# Mutating a nanobody against an Aha1 family protein

The target was an Activator of Hsp90 ATPase 1 family protein, possibly a single domain of it. The binding site spanned highly charged β-strands and adjoining loops.

Target sequence: MSWSLERDDGTVTEWERSDGYATVRLRERADGGFVVRLDVMEQAVDESAYERERFDDGEAAAERAAAWRDAHDLDE

Starting nanobody: EVQLVESGGGLVQPGGSLTLSCAASGFTFSIYITAWYRQAPGKKRELVAGIPRKDIPKYADSVKGRFTISRDNAKNSVYLQMNSLRAEDTAVYYCAARVRDPYTDDPPRIYWGQGTLVTVSS

Numbering is sequential along each chain, without an antibody scheme. Mutated residues always belong to the binder, and their contact partners to the target. All structures and binding effects came from computation, not experiment.

## Trial 1

Y103A and P108E changed the binder's CDR3 loop, where Tyr103 hydrogen-bonded to target Arg7 and Pro108 rested on target Tyr50. On this prediction, the pair would weaken binding. No reliable complex emerged, so contacts could not explain the loss. The starting design remained the parent.

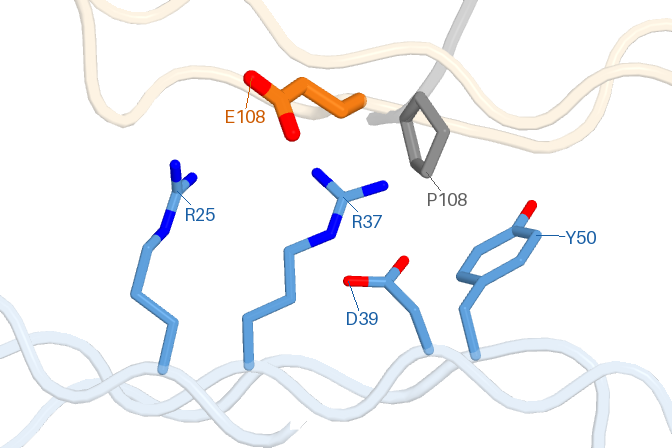
P108E near target Arg37, Asp39 and Tyr50, with the old side chain gray, the new one orange and target residues blue. Dashes in these pictures mark polar contacts in a single prediction; only those that persist from model to model count as bonds in the text.

## Trial 2

K54L and K58W replaced two CDR2 lysines. Lys54 formed salt bridges with target Glu6 and Glu16, and Lys58 with Asp19. The variant was predicted to bind less tightly than the parent. Its placement was uncertain, but removing positive charges from an acidic patch was a plausible cause.

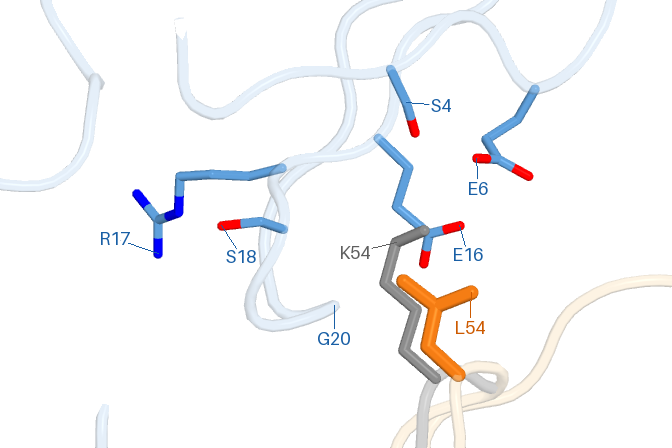
K54L beside target Glu6, Glu16 and Ser18.

## Trial 3

Y103D and I110L altered CDR3 residues touching target Arg7 and Val45, respectively. The computed verdict was neutral, and the parent stayed. Leu110 still met Val45, while Asp103 had no lasting partner, suggesting that the tyrosine was dispensable.

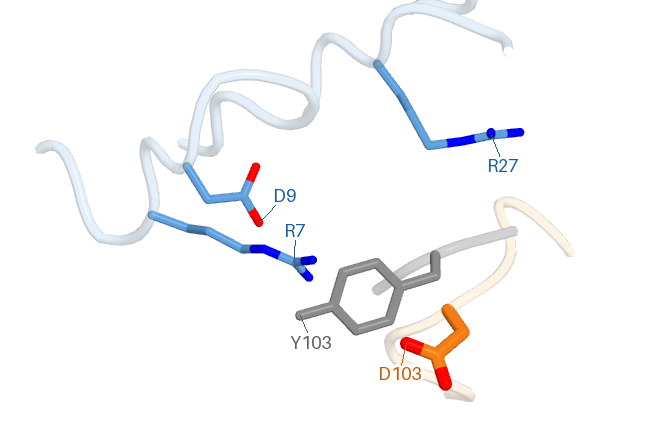
Y103D near target Arg7, Asp9 and Arg27.

## Trial 4

I56K in CDR2 joined T104E, D106F and P108G in CDR3. Ile56 touched target Asp19, Thr104 made backbone hydrogen bonds with Arg25 and Arg37, Asp106 only grazed the surface, and Pro108 met Tyr50. Together, these mutations were predicted to weaken binding. Without a dependable structure, the cause remained unclear.

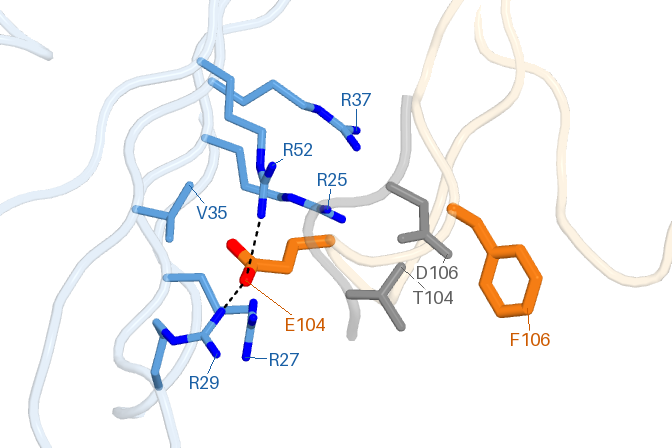
T104E and D106F near target Arg25, Arg37 and Arg52.

## Trial 5

R100K and T104S were conservative CDR3 swaps. Arg100 paired with target Glu14 and Asp39 but lay near the like-charged Arg37, while Thr104 bonded to Arg25 and Arg37. The variant was predicted to bind more tightly and became the parent.

Lys100 kept both salt bridges, Ser104 kept the Arg25 bond, and binder Asp106 gained a backbone bond to Arg37. Lysine may have fitted this crowded, mixed-charge patch better, though this trial did not separate the mutations.

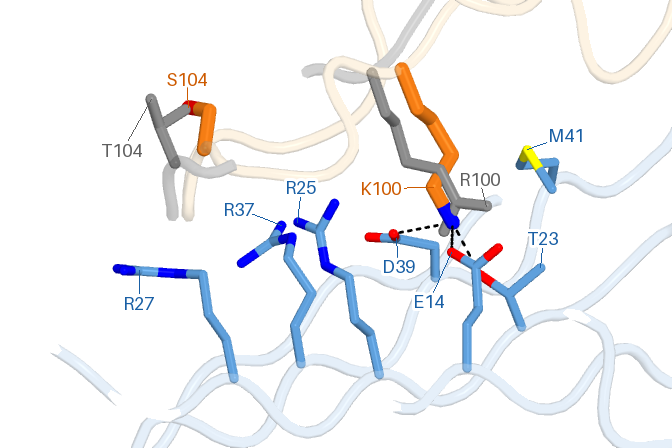
R100K and T104S among target Glu14, Arg25, Arg37 and Asp39.

## Trial 6

G50D and P52S put polar side chains into CDR2. Gly50 had only brushed target Tyr21, while Pro52 lay against Gly20 and Tyr21. The computed verdict was a large gain, and both mutations were carried forward.

Asp50 packed against Tyr21 and hydrogen-bonded to it. Ser52 preserved the proline's contacts and added hydrogen bonds with Tyr21 and the Asp19 backbone. Together they probably gripped this target loop well enough to outweigh the loss of binder Lys58's salt bridge to Asp19.

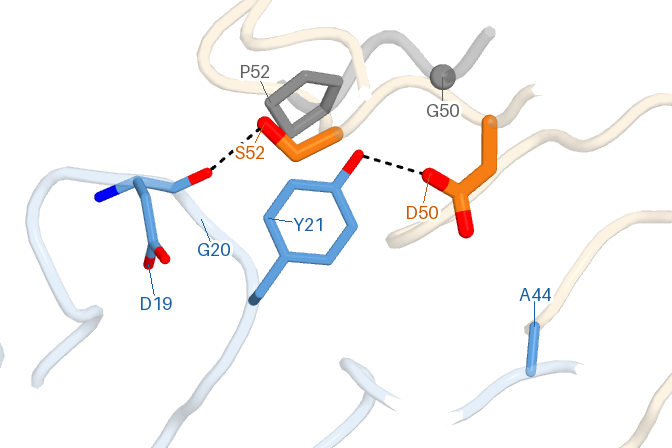
G50D and P52S beside target Asp19, Gly20 and Tyr21.

## Trial 7

I33M changed a CDR1 residue lying against target Tyr21 and Met41, and D50F replaced the aspartate bonded to Tyr21. In the model, this would weaken binding. Met33 additionally reached Val45, and Phe50 reached Glu42 and Gln43, but the side-chain hydrogen bond to Tyr21 disappeared. Extra packing apparently did not replace a well-placed polar group.

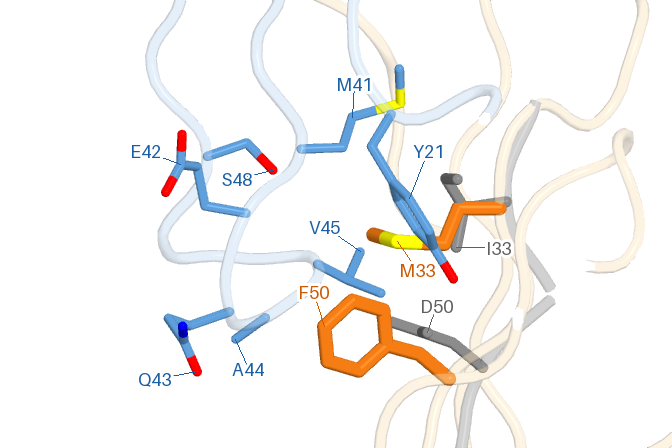
I33M and D50F near target Tyr21, Met41, Glu42 and Val45.

## Trial 8

S52W and S104E enlarged two serines. Ser52 nestled against the target loop from Asp19 to Tyr21, and Ser104 made backbone bonds with Arg25 and Arg37. The variant was predicted to bind far less tightly than the parent and could not be placed reliably. Tryptophan may have been too bulky for the loop, although Glu104 could also have contributed.

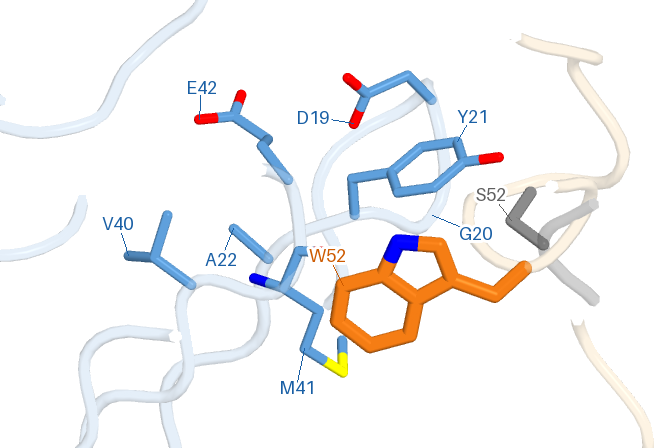
S52W, laid onto the parent's pose, near target Asp19, Gly20 and Tyr21.

## Trial 9

F29S in CDR1 accompanied R98Y, V99T and Y103D in CDR3. Phe29 and Val99 had no stable partners, Arg98 touched target Met41 and Ser48, and Tyr103 hydrogen-bonded to Arg7 and Asp9. The predicted verdict was a gain, making this the new parent.

Tyr98 hydrogen-bonded to Asp39 and packed against Asp39, Met41 and Ser48, while Asp103 formed a salt bridge with Arg7. Ser29 and Thr99 still lacked partners. Positions 98 and 103 were thus the likelier contributors, though Y103D had been part of a neutral pair in trial 3.

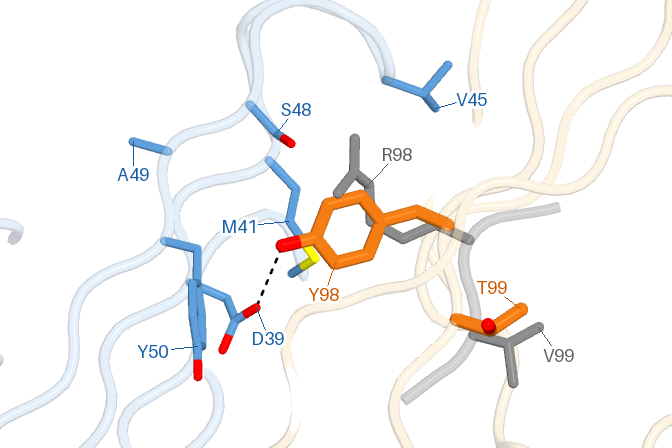
R98Y and V99T with target Asp39, Met41 and Ser48.

## Trial 10

D103E, D105W, D106L and P107Y reworked CDR3. Asp103 paired with target Arg7, Asp105 paired with Arg25 and Arg27, Asp106 made a backbone bond with Arg37, and Pro107 touched Tyr50. On this prediction, binding would weaken.

Glu103 and Tyr107 kept their partners, but Leu106 lost its bond, and Trp105 offered packing in place of salt bridges. This arginine cluster probably preferred a negative charge to hydrophobic bulk.

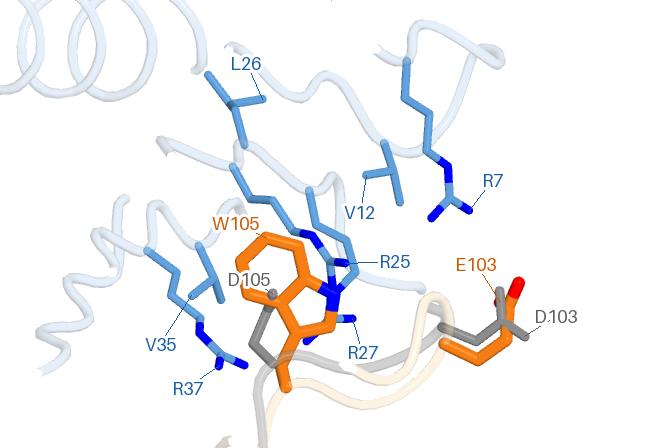
D105W and D103E near target Arg7, Arg25, Arg27 and Arg37.

## Trial 11

K100R and D103Y restored two starting residues. Lys100 had bridged target Glu14 and Asp39, and Asp103 had paired with Arg7. The variant was expected to bind less tightly than the parent. Arg100 retained both salt bridges, whereas Tyr103 exchanged the Arg7 salt bridge for hydrogen bonds to Arg7 and Asp9. The lost charge pair may have mattered, as may arginine's greater size.

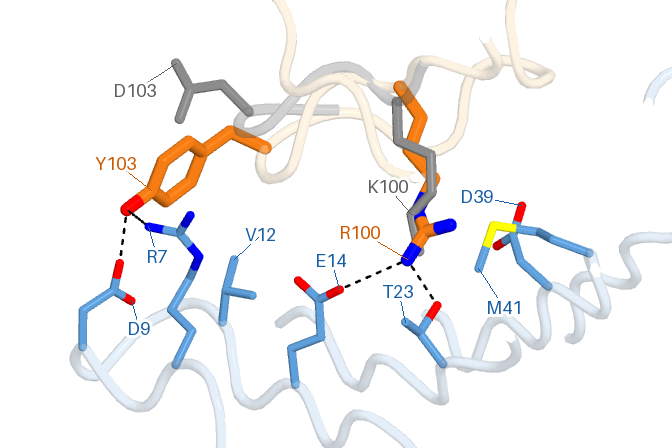
K100R and D103Y near target Arg7, Asp9, Glu14 and Asp39.

## Trial 12

S52G and Y98E changed two hydrogen-bonding residues: Ser52 held the target's Asp19 backbone, and Tyr98 held Asp39. The computed verdict was a large loss. Gly52 hardly reached the loop, and Glu98 kept Met41 and Ser48 but lost Asp39. A carboxylate ordinarily cannot donate a hydrogen bond and would repel that aspartate, so both mutations plausibly hurt.

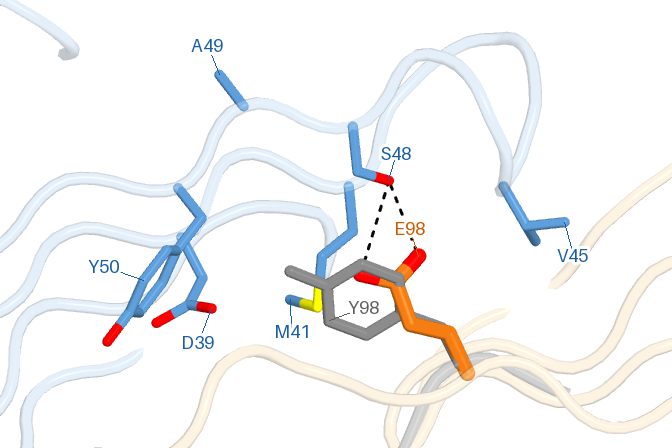
Y98E beside target Asp39, Met41 and Ser48.

## Trial 13

D50Y, K54H and P57Y in CDR2 came with P107R in CDR3. Asp50 bonded to target Tyr21, Lys54 paired with Glu6, Pro57 skimmed Tyr21, and Pro107 rested on Tyr50. The model indicated much weaker binding.

Binder Tyr50 reached Glu42 but lacked the side-chain bond to Tyr21, His54 hydrogen-bonded to Glu16 without a salt bridge, and Tyr57 stayed peripheral. Arg107 had no steady partner. Several lost interactions probably added up.

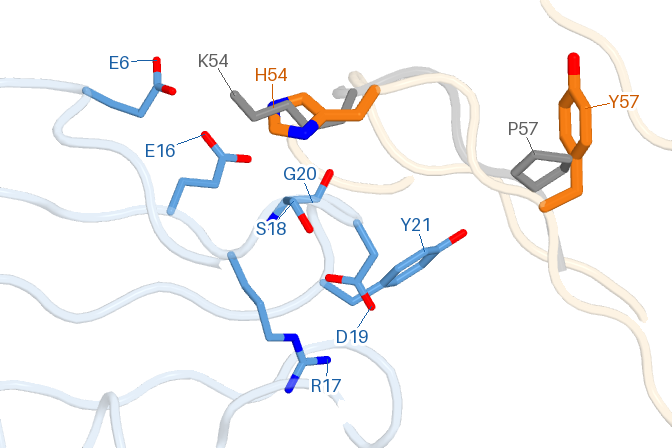
K54H and P57Y near target Glu6, Glu16 and Tyr21.

## Trial 14

S52N, Y98D, K100R and S104G spanned CDR2 and CDR3. Ser52 bonded to target Asp19, Tyr98 to Asp39, Lys100 to Glu14 and Asp39, and Ser104 to Arg25. The variant was predicted to bind far less tightly than the parent.

Asn52 and Gly104 maintained hydrogen bonds, but Asp98 lost Asp39 and Met41. Arg100 shifted toward Met41 and Ser48, giving up Glu14. Because arginine had kept Glu14 in trial 11, the shift may have followed from removing the tyrosine ring.

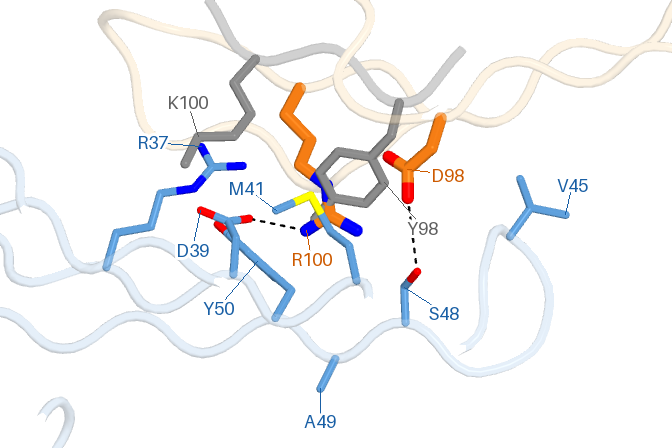
K100R and Y98D near target Arg37, Asp39, Met41 and Ser48.

## Trial 15

I33L, K54H, K100D and D103Q involved all three CDRs. Ile33 touched target Tyr21 and Met41, while salt bridges linked Lys54 to Glu6, Lys100 to Glu14 and Asp39, and Asp103 to Arg7. The predicted verdict was a large loss.

Leu33 kept its packing, but all those salt bridges vanished. Asp100 paired instead with Arg25 and Arg37, which apparently failed to compensate.

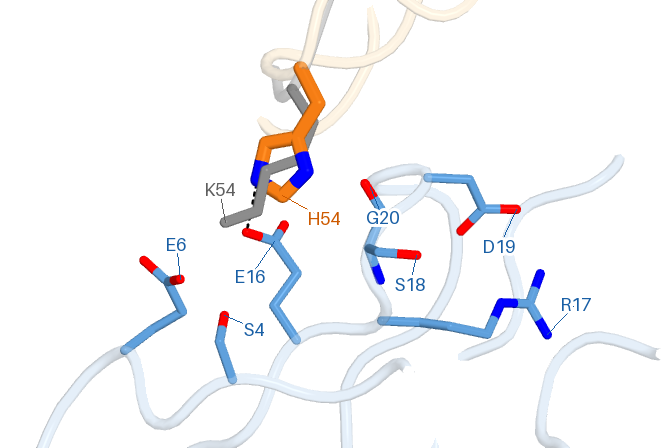
K54H among target Ser4, Glu6, Glu16 and Ser18.

## Trial 16

S52N, K54R, Y98D and K100R were combined. Ser52 held the target's Asp19 backbone, Lys54 paired with Glu6, and Tyr98 and Lys100 shared Asp39. On this prediction, binding would become much weaker.

Asn52 still bonded to the loop and Arg54 switched to Glu16, but Asp98 scarcely met the target and Arg100 again lost Glu14. The resemblance to trial 14 suggested that their shared mutations were responsible.

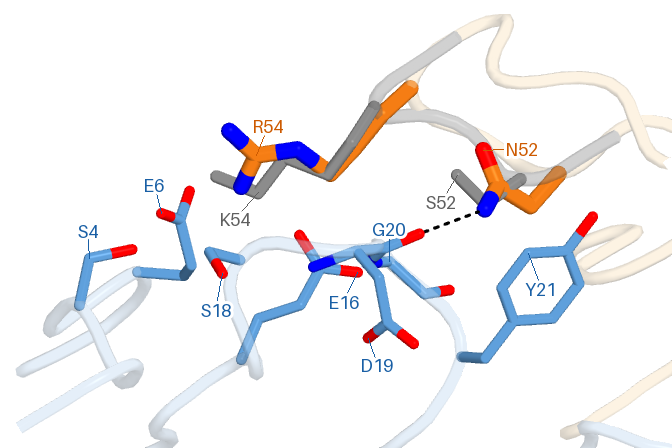
K54R and S52N near target Glu6, Glu16, Asp19 and Gly20.

## The best design and what the target wants

The best design came from trial 9 and was predicted to bind far better than the start. It carried F29S, G50D, P52S, R98Y, V99T, R100K, Y103D and T104S.

Final sequence: EVQLVESGGGLVQPGGSLTLSCAASGFTSSIYITAWYRQAPGKKRELVADISRKDIPKYADSVKGRFTISRDNAKNSVYLQMNSLRAEDTAVYYCAAYTKDPDSDDPPRIYWGQGTLVTVSS

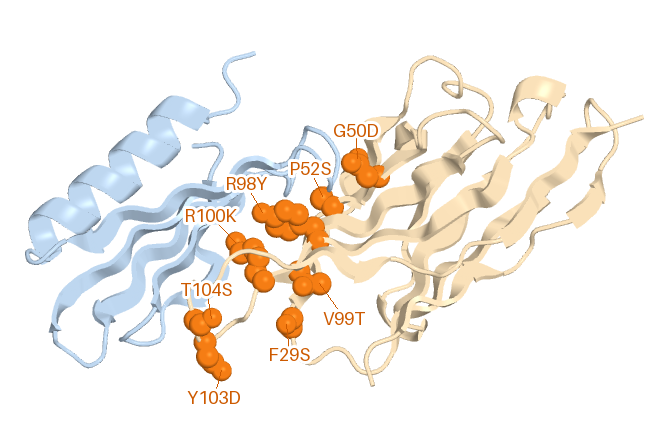
The final complex, with the target pale blue, the binder pale orange and side chains that differ from the start as orange spheres.

The predictions favored compact polar residues, binder Asp50 and Ser52, against the target loop around Tyr21, and an aromatic hydrogen-bond donor, binder Tyr98, beside target Asp39 and Met41. They also favored locally matched charges: binder Lys54 and Lys100 facing the target's acidic patches, and binder Asp103 and Asp105 facing its arginines. Nonpolar packing completed the interface, with binder Ile33 on target Tyr21 and Met41, Pro107 and Pro108 on target Tyr50, and Ile110 and Trp112 on target Val45.

The predictions disfavored binders with aromatics at 50, replacements for Ser52, acids at 98, or loss of the matched charges at 54, 100 and 105. Since every trial combined mutations, these preferences for individual positions remain inferences.